# Fitting a minibinder to the strands and helices of FlbD

An exposed protein strand poses two chemical problems at once. Its backbone offers hydrogen bonds only to a partner in the right register, while its side chains, some oily and some polar, each need suitable company. The site on FlbD, a flagellar protein from Actinomycetes, combines such strands with neighbouring helices, and a 63-residue minibinder has to accommodate both.

Target sequence: MIICTRRNGTSFALNPDLIERIEATPDTVITLVSGTKYVVAEPVDDLVHAVRDFRASVLIATNTPPSPDVPRQARLRSVSNPES

Starting binder: SFNEEVMDIEEMYKYAKKQAGGSAEDAVKGLEKIFEENPELRKMPPASYKKMKEIFMKLAKKD

Predicted complex (target, then binder):
């Protein structure tokens, strides 16, 4: 689970395995595989970081899953793509 | 159950209080009890669990 904050200030925990995509338009919108959408206060980079922390915690807590392609080194993605 | 897409933290706070005695100061104790009883929640990163506890403490101050 990762923690997200709605625009009204209320918080919720979300299972990142259910996330289909995350968009910035102009607010951050999380679309779940169910089609449900959440508008959240966190920027996309913070959510990407939180998802990666979630996946790291799953590896520590259970087993090492087959590693598909650890995307480079640690969290290189967090800085390369924000726009403003 | 905790297989839902999301868990609203304010609803978790209310439930946690009820599990531990009903007072605001018992809310974190109730959260610990919920996690002990629901091992699927062990997938939560330590930082996220800490943030949830901090949100509980903020809610308890307002309560």
């Amino acid at each position: 689970m990762i923690i997200c904050t709605r625009r009204n200030g209320t918080s919720f925990a979300l299972n990142p395995d259910l996330i289909e995509r995350i968009e910035a338009t102009p607010d951050t919108v999380i679309t779940l595989v169910s089609g449900t959408k959440y508008v959240v206060a966190e920027p996309v980079d913070d959510l990407v970081h939180a998802v990666r922390d979630f996946r790291a915690s799953v590896l520590i807590a259970t087993n090492t899953p087959p590693s598909p392609d650890v995307p480079r080194q640690a969290r290189l993605r967090s800085v390369s793509n924000p726009e403003s | 159950s905790f297989n839902e897409e999301v868990m609203d933290i304010e609803e978790m706070y209310k439930y946690a209080k009820k599990q531990a005695g009903g007072s605001a100061e018992d809310a974190v104790k109730g959260l610990e009890k919920i996690f002990e009883e629901n091992p699927e929640l062990r997938k939560m990163p330590p930082a996220s669990y800490k943030k949830m506890k901090e949100i509980f403490m903020k809610l308890a101050k307002k309560d």

All structures and outcomes here come from computation, with nothing measured in the lab. Each variant is built on the running best, initially the starting binder, and compared with it.

## Ser48His

Ser48, in the binder's fourth helix, only grazes the target's Met1, Ile2 and Ile3. With histidine there, predicted affinity is higher, and the edit joins the running best. His48 packs against Ile2 and Ile3 and hydrogen-bonds to the Ile3 backbone. Its ring probably fills space that serine leaves empty while supplying a polar partner for the strand.

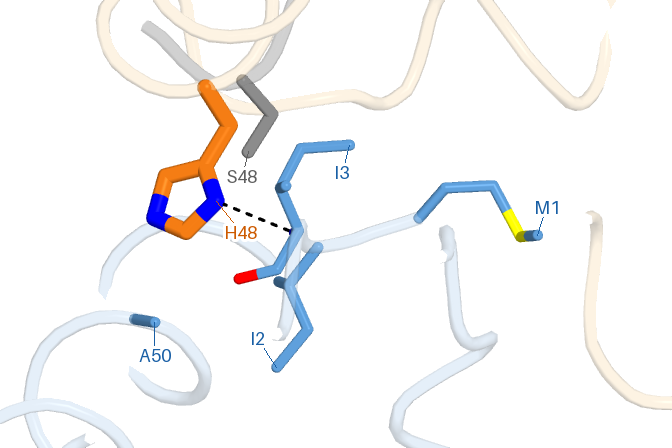
Ser48His beside the target's Met1, Ile2, Ile3 and Ala50, with the old side chain gray, the new one orange and target residues blue. Throughout, dashed lines are the polar contacts of just the one model drawn; the text goes by what most predictions agree on, which may be fewer bonds.

## Asp8Pro, Met44Ile and His48Tyr

The binder's Asp8, in its strand, forms a salt bridge with target Arg6. Loop residue Met44 rests on target Met1 and Ile3, and His48 holds Ile2 and Ile3. Predicted affinity is far lower, and no reliable complex emerges. Proline removes a charge and a backbone NH, but any of these edits could be responsible.

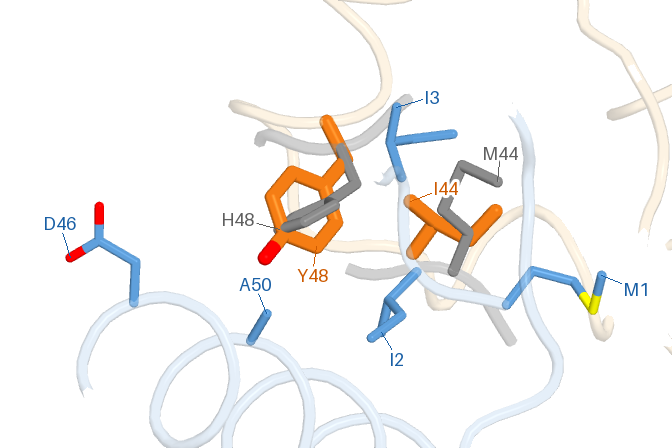
His48Tyr and Met44Ile near the target's Met1, Ile2, Ile3 and Ala50.

## Met7Phe, Asp8Ser and Lys43Glu

Binder strand residue Met7 touches target Met1 and pairs backbones with Ala13. Asp8 meets Arg6, and Lys43, in the third helix, lies against the target's helical Phe54 and Val58. This variant has lower predicted affinity. Phe7 preserves the pairing, but Ser8 loses the salt bridge, and Glu43 leaves Phe54 while gaining a backbone bond to Met1. Either loss may contribute.

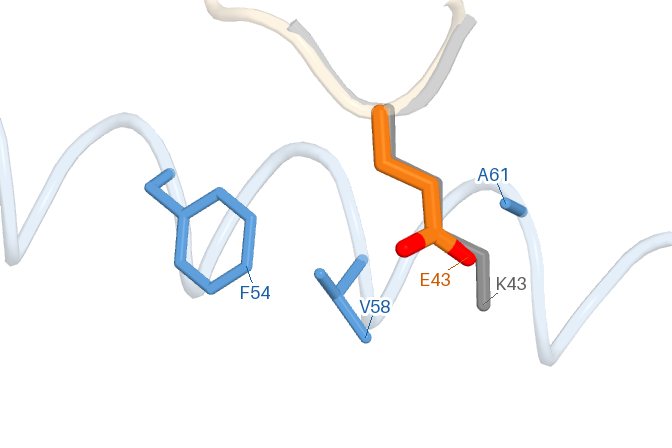
Lys43Glu with the target's Phe54, Val58 and Ala61.

## Ile9Met, Leu41Ile and Pro45Val

Ile9, in the binder's first helix, bonds to the backbone of target Ser11 and covers Ser11, Phe12 and Ala13. Binder Leu41 touches target Met1, and loop residue Pro45 sits against Ile2, Asp53 and Phe54. Predicted affinity comes out lower. Met9 keeps the old contacts, whereas Ile41 lets go of the target and Val45 loses Ile2, suggesting poorer packing around the start of the target chain.

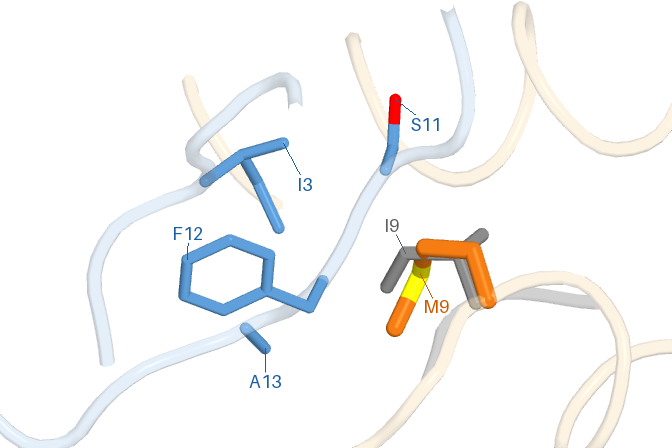
Ile9Met against the target's Ile3, Ser11, Phe12 and Ala13.

## Val6Glu

Val6, in the binder's strand, nestles against the target's Phe12, Leu14 and Tyr38. Glutamate leaves predicted affinity about the same, so the running best stands. Glu6 forms a salt bridge with target Arg6 and both touches and hydrogen-bonds to Tyr38. These polar gains seem to offset the lost hydrophobic packing.

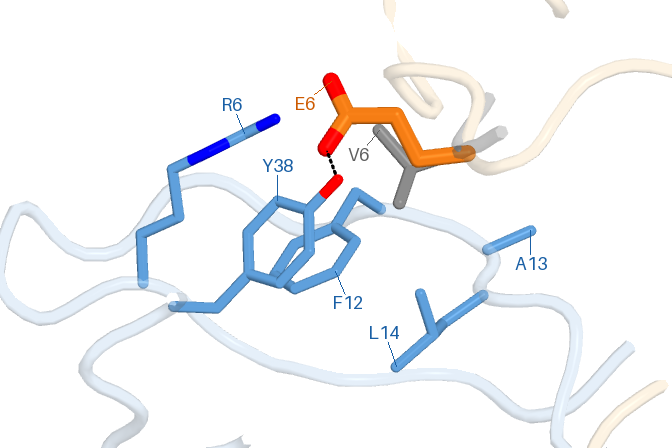
Val6Glu among the target's Arg6, Phe12, Leu14 and Tyr38.

## Glu5Asp, Asp8Glu and Leu41Tyr

Binder loop residue Glu5 touches target Leu32 and hydrogen-bonds to Ser34 and Thr36, while Asp8 pairs with Arg6 and Leu41 meets Met1. Predicted affinity is essentially unchanged, and the edits are dropped. Asp5 switches to target Asn15 and Leu18, bonding to Asn15 through backbone and side chain. Glu8 and Tyr41 keep their predecessors' partners, so both substitutions look tolerable in this combination.

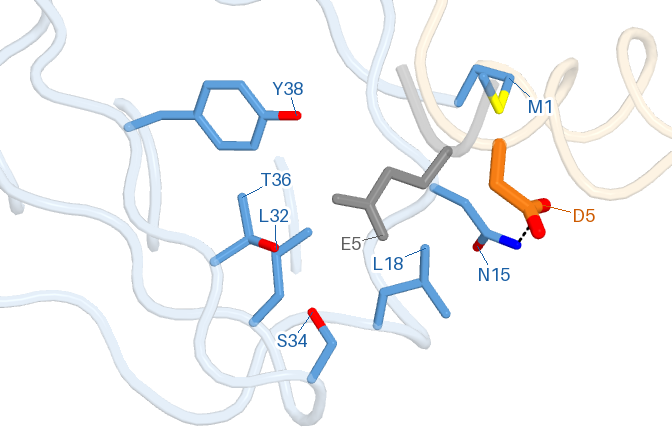
Glu5Asp with the target's Asn15, Leu18, Leu32, Ser34 and Thr36.

## Val6Ala, Pro45Val and Ile55Val

The binder's Val6 contacts target Phe12, Leu14 and Tyr38, and Pro45 contacts Ile2, Asp53 and Phe54. Ile55, in the fourth helix, just brushes target Ile3 and Ser11. Together the edits lower predicted affinity. Ala6 retains only Tyr38, Val45 trades Ile2 for Ser57, and Val55 rests on Ser11. Alanine sheds packing without glutamate's polar compensation, though the blame may be shared.

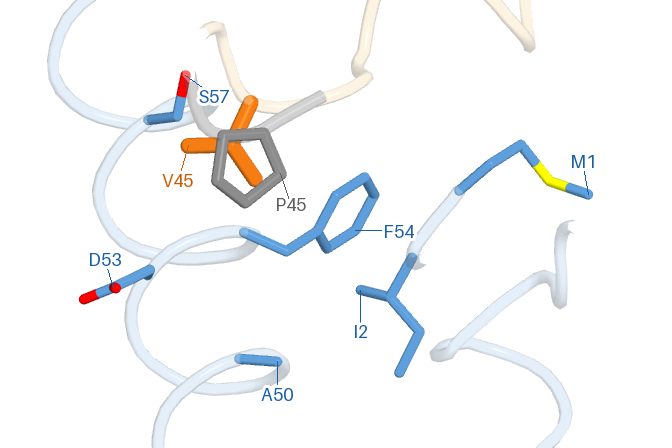
Pro45Val near the target's Ile2, Asp53, Phe54 and Ser57.

## Glu4Phe

Glu4, in the binder's opening loop, has no lasting contact with the target. Phenylalanine makes no clear difference to predicted affinity and is not kept here. The ring only skims target Met1 and Asn15, while binder Glu5 loses Leu32 and Ser34. It apparently finds little surface to bury.

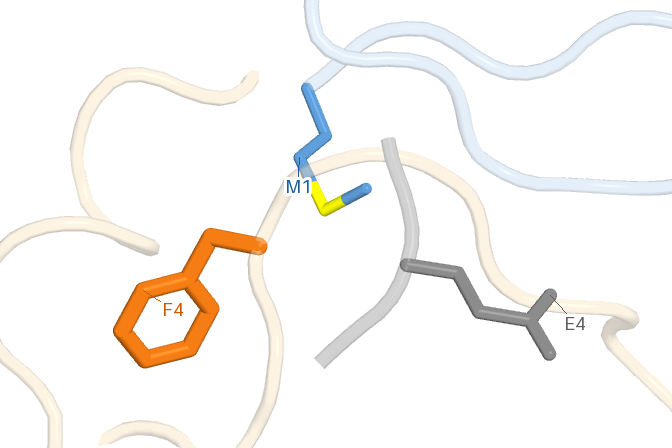
Glu4Phe near target Met1, with the old binder laid onto the new pose.

## Val6Leu, Ile9Thr and Ile55Gln

Binder Val6 lies on target Phe12, Leu14 and Tyr38, Ile9 covers Ser11 through Ala13, and Ile55 sits at the fringe of Ile3 and Ser11. Predicted affinity is much lower, with no dependable binding arrangement. Making positions 9 and 55 polar could weaken hydrophobic packing, but the enlarged residue 6 cannot be ruled out.

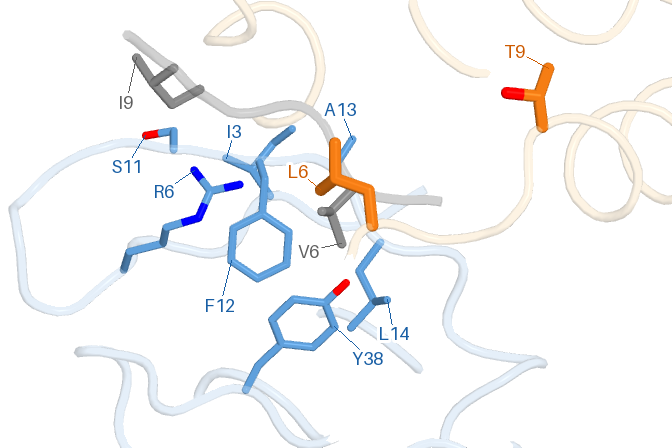
Val6Leu and Ile9Thr beside the target's Ser11, Phe12, Leu14 and Tyr38.

## Ile9His

This edit changes only binder Ile9, with its backbone bond to target Ser11 and its packing along Ser11, Phe12 and Ala13. The result is far lower predicted affinity and no trustworthy placement. A rigid, polar ring probably fits badly where an aliphatic side chain lies close against the target strand.

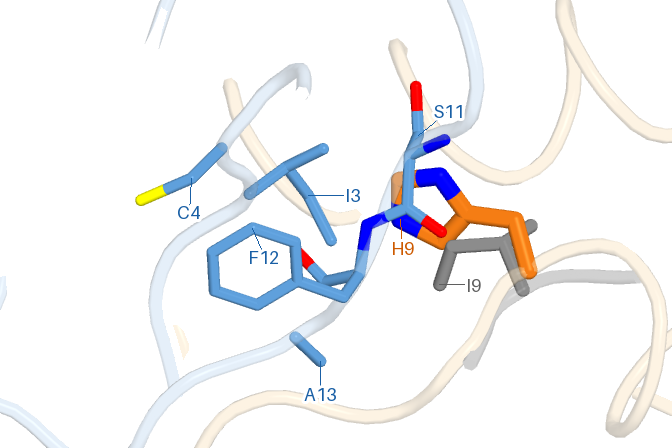
Ile9His with the target's Ile3, Ser11, Phe12 and Ala13, the variant laid onto the earlier design's pose.

## Glu5Asn, Val6Glu and Ile9Val

The binder's Glu5 reaches target Leu32, Ser34 and Thr36, Val6 meets Phe12, Leu14 and Tyr38, and Ile9 lies along Ser11 through Ala13. Predicted affinity is higher, and all three edits enter the running best.

Asn5 bonds to target Asn15 through backbone and side chain, Glu6 touches Leu14 and hydrogen-bonds to Tyr38, and Val9 keeps Ser11 and Phe12. Extended backbone pairing may help, although Asp5 made similar bonds without a net gain. Val6Glu alone was neutral, and the credit cannot be divided further.

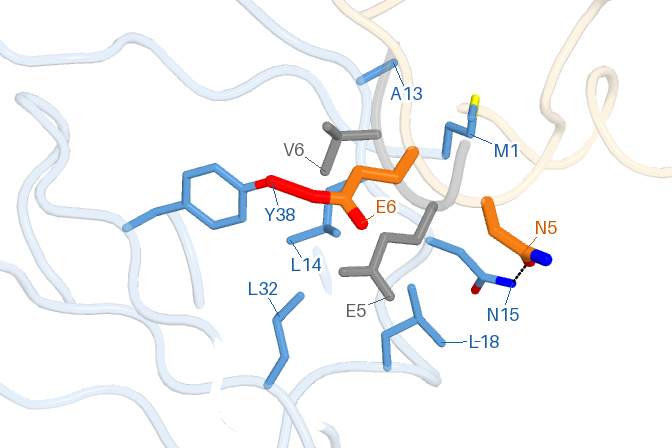
Glu5Asn and Val6Glu among the target's Leu14, Asn15, Leu18 and Tyr38.

## Glu4Tyr, Met44Ile and Lys51Ile

Binder Glu4 now grazes target Met1 and Asn15, and Met44 rests on Met1 and Ile3. Lys51, in the fourth helix, lies on Ile3 and forms a salt bridge with target Glu42. Predicted affinity ends up far lower, and the complex is too uncertain to read. Losing the lysine's charge or the methionine's flexible reach could each matter.

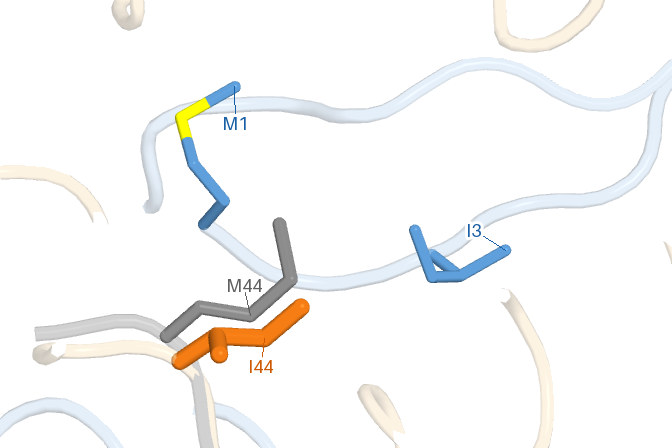
Met44Ile next to the target's Met1 and Ile3.

## Asp8Tyr, Leu41Glu and Met52Gln

The binder's Asp8 pairs with target Arg6, Leu41 touches Met1, and Met52, in the fourth helix, touches Ile3. Much lower predicted affinity follows, without a credible docked structure. The variant removes a salt bridge and makes two hydrophobic residues polar, leaving several plausible causes.

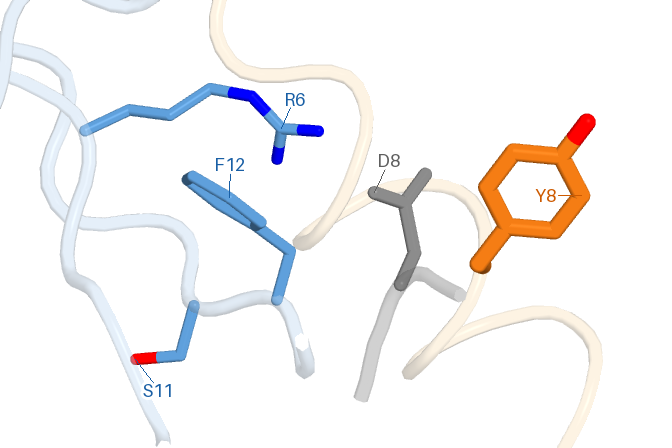
Asp8Tyr near the target's Arg6, Ser11 and Phe12, the variant laid onto the earlier design's pose.

## Asp8Tyr

Here binder Asp8, the partner of target Arg6, changes alone. Predicted affinity is far lower, and no reliable complex forms, so this edit could account for the previous result by itself. Charge likely matters, since glutamate was tolerated and the serine and proline variants also fared badly. Tyrosine's bulk may add to the cost.

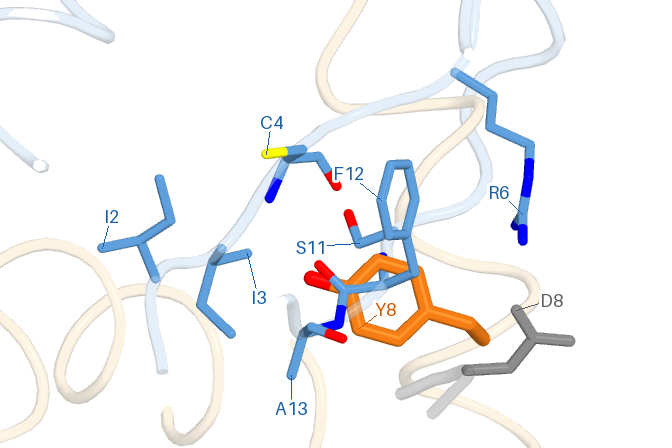
Asp8Tyr with the target's Arg6, Ser11, Phe12 and Ala13, the variant laid onto the earlier design's pose.

## Asn5Ile

Binder Asn5 holds target Asn15 through both backbone and side chain. Isoleucine gives lower predicted affinity. It keeps the backbone bond and touches target Leu18, but the side-chain hydrogen bond disappears, and binder Glu6 loses Leu14. The new hydrophobic contact apparently does not make up for them.

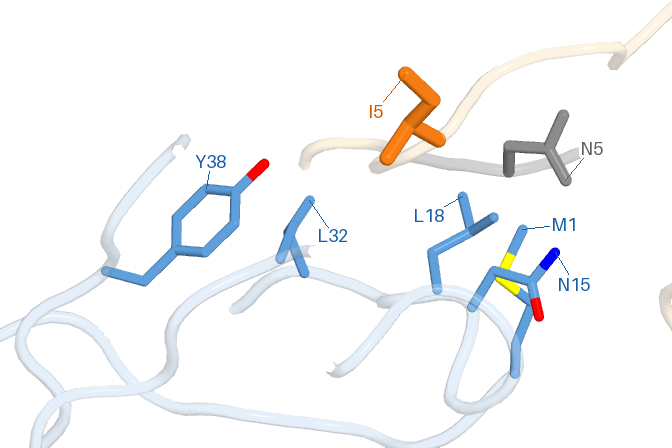
Asn5Ile beside the target's Asn15, Leu18, Leu32 and Tyr38.

## Glu4Phe, Val28Ile and Glu54Arg

Binder Glu4 lightly touches target Met1 and Asn15, while the binder's Val28 and Glu54, in its second and fourth helices, make no persistent target contact. This combination has higher predicted affinity and becomes the running best. Phe4 remains peripheral, Ile28 and Arg54 still do not engage the target, and binder Asn5 picks up Leu18. The contacts do not explain the gain well, and changes in the binder's own packing or charge are only possibilities.

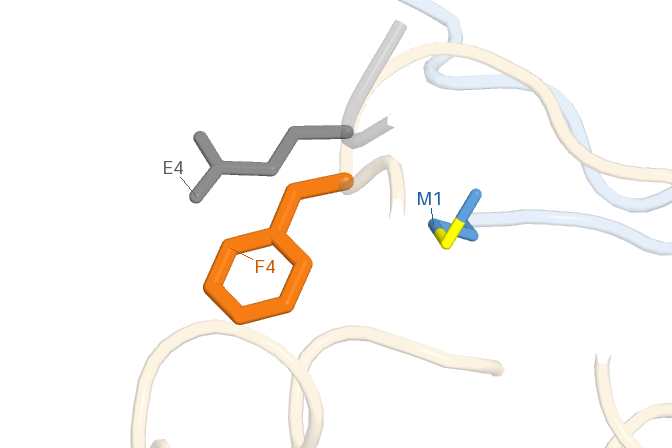
Glu4Phe near the target's Met1.

## Asn3Gly, Val9Leu and Met44Ile

The binder's loop residue Asn3 skims target Met1, Val9 lies on Ser11 and Phe12, and Met44 covers Met1 and Ile3. Predicted affinity is far lower. Gly3 loses contact, Leu9 additionally reaches target Ile3, and Ile44 keeps its partners. Elsewhere, binder Asn5 loses its side-chain bond to Asn15, Met12 leaves Ala13, and Leu41 leaves Met1, hinting at a shifted fit. Every variant containing Met44Ile so far has fared very poorly, but none isolates it.

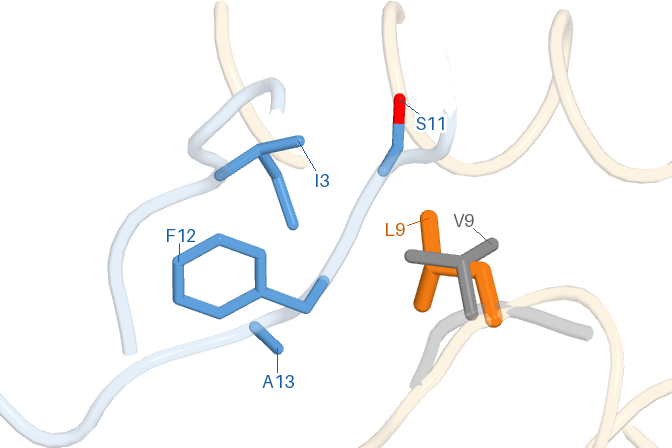
Val9Leu against the target's Ile3, Ser11, Phe12 and Ala13.

## Arg42Tyr

Arg42, in the binder's third helix, has no consistent target partner. With tyrosine, predicted affinity is much lower. Tyr42 just reaches target Met1, and neighbouring binder Leu41 loses that contact. So small a change hardly explains the drop, and arginine may instead support the binder's own structure.

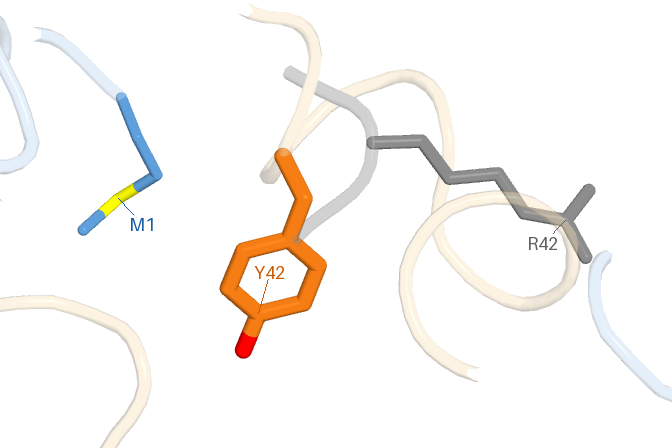
Arg42Tyr beside the target's Met1.

## Pro45Val

Binder Pro45 sits between the target's strand residue Ile2 and helical Asp53 and Phe54. Valine alone makes predicted affinity far lower, leaving no convincing complex. Both earlier valine variants docked but lost Ile2 and declined less. Proline's ring probably both fits this junction and holds the binder's loop in shape.

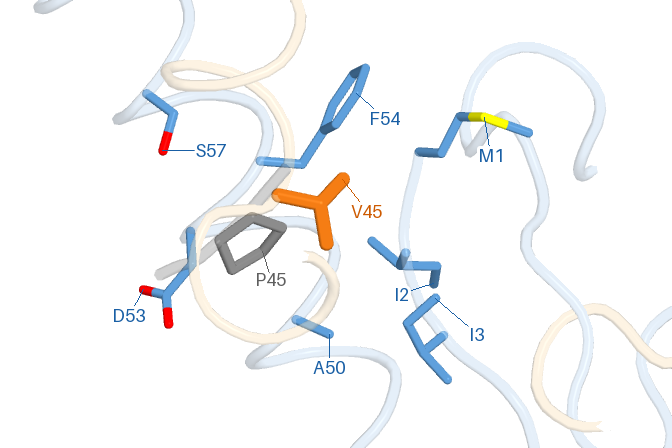
Pro45Val with the target's Ile2, Asp53, Phe54 and Ser57, the variant laid onto the earlier design's pose.

## What this target wants from a binder

The best design carries Glu4Phe, Glu5Asn, Val6Glu, Ile9Val, Val28Ile, Ser48His and Glu54Arg. Its predicted affinity is far higher than the starting binder's, and its interface is modelled with confidence.

Final binder: SFNFNEMDVEEMYKYAKKQAGGSAEDAIKGLEKIFEENPELRKMPPAHYKKMKRIFMKLAKKD

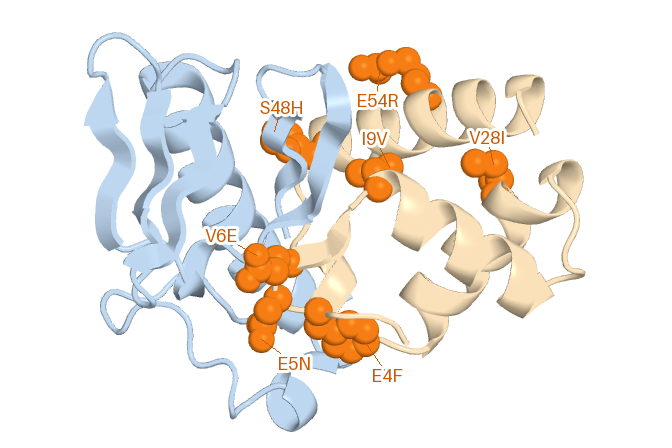
The final complex, with the target pale blue, the binder pale orange and side chains that differ from the start as orange spheres.

The predictions favor backbone pairing from binder positions 5, 7 and 9 to target Asn15, Ala13 and Ser11. Along that stretch they favor asparagine at 5, valine or glutamate at 6 facing Tyr38, an acid at 8 for Arg6, and a compact aliphatic residue at 9.

On the other side, they favor binder Pro45 against target Ile2, Asp53 and Phe54, and His48 packing on and hydrogen-bonding to the Ile2–Ile3 strand. Support comes from binder Leu41, Met44 and Met52 around target Met1 and Ile3, Lys43 on Phe54 and Val58, and Lys51 opposite Glu42, though these were changed only in combination.

The clearest things to avoid, by these predictions, are isoleucine at 5, tyrosine at 8 or 42, histidine at 9 and valine at 45, with isoleucine at 44 also suspect.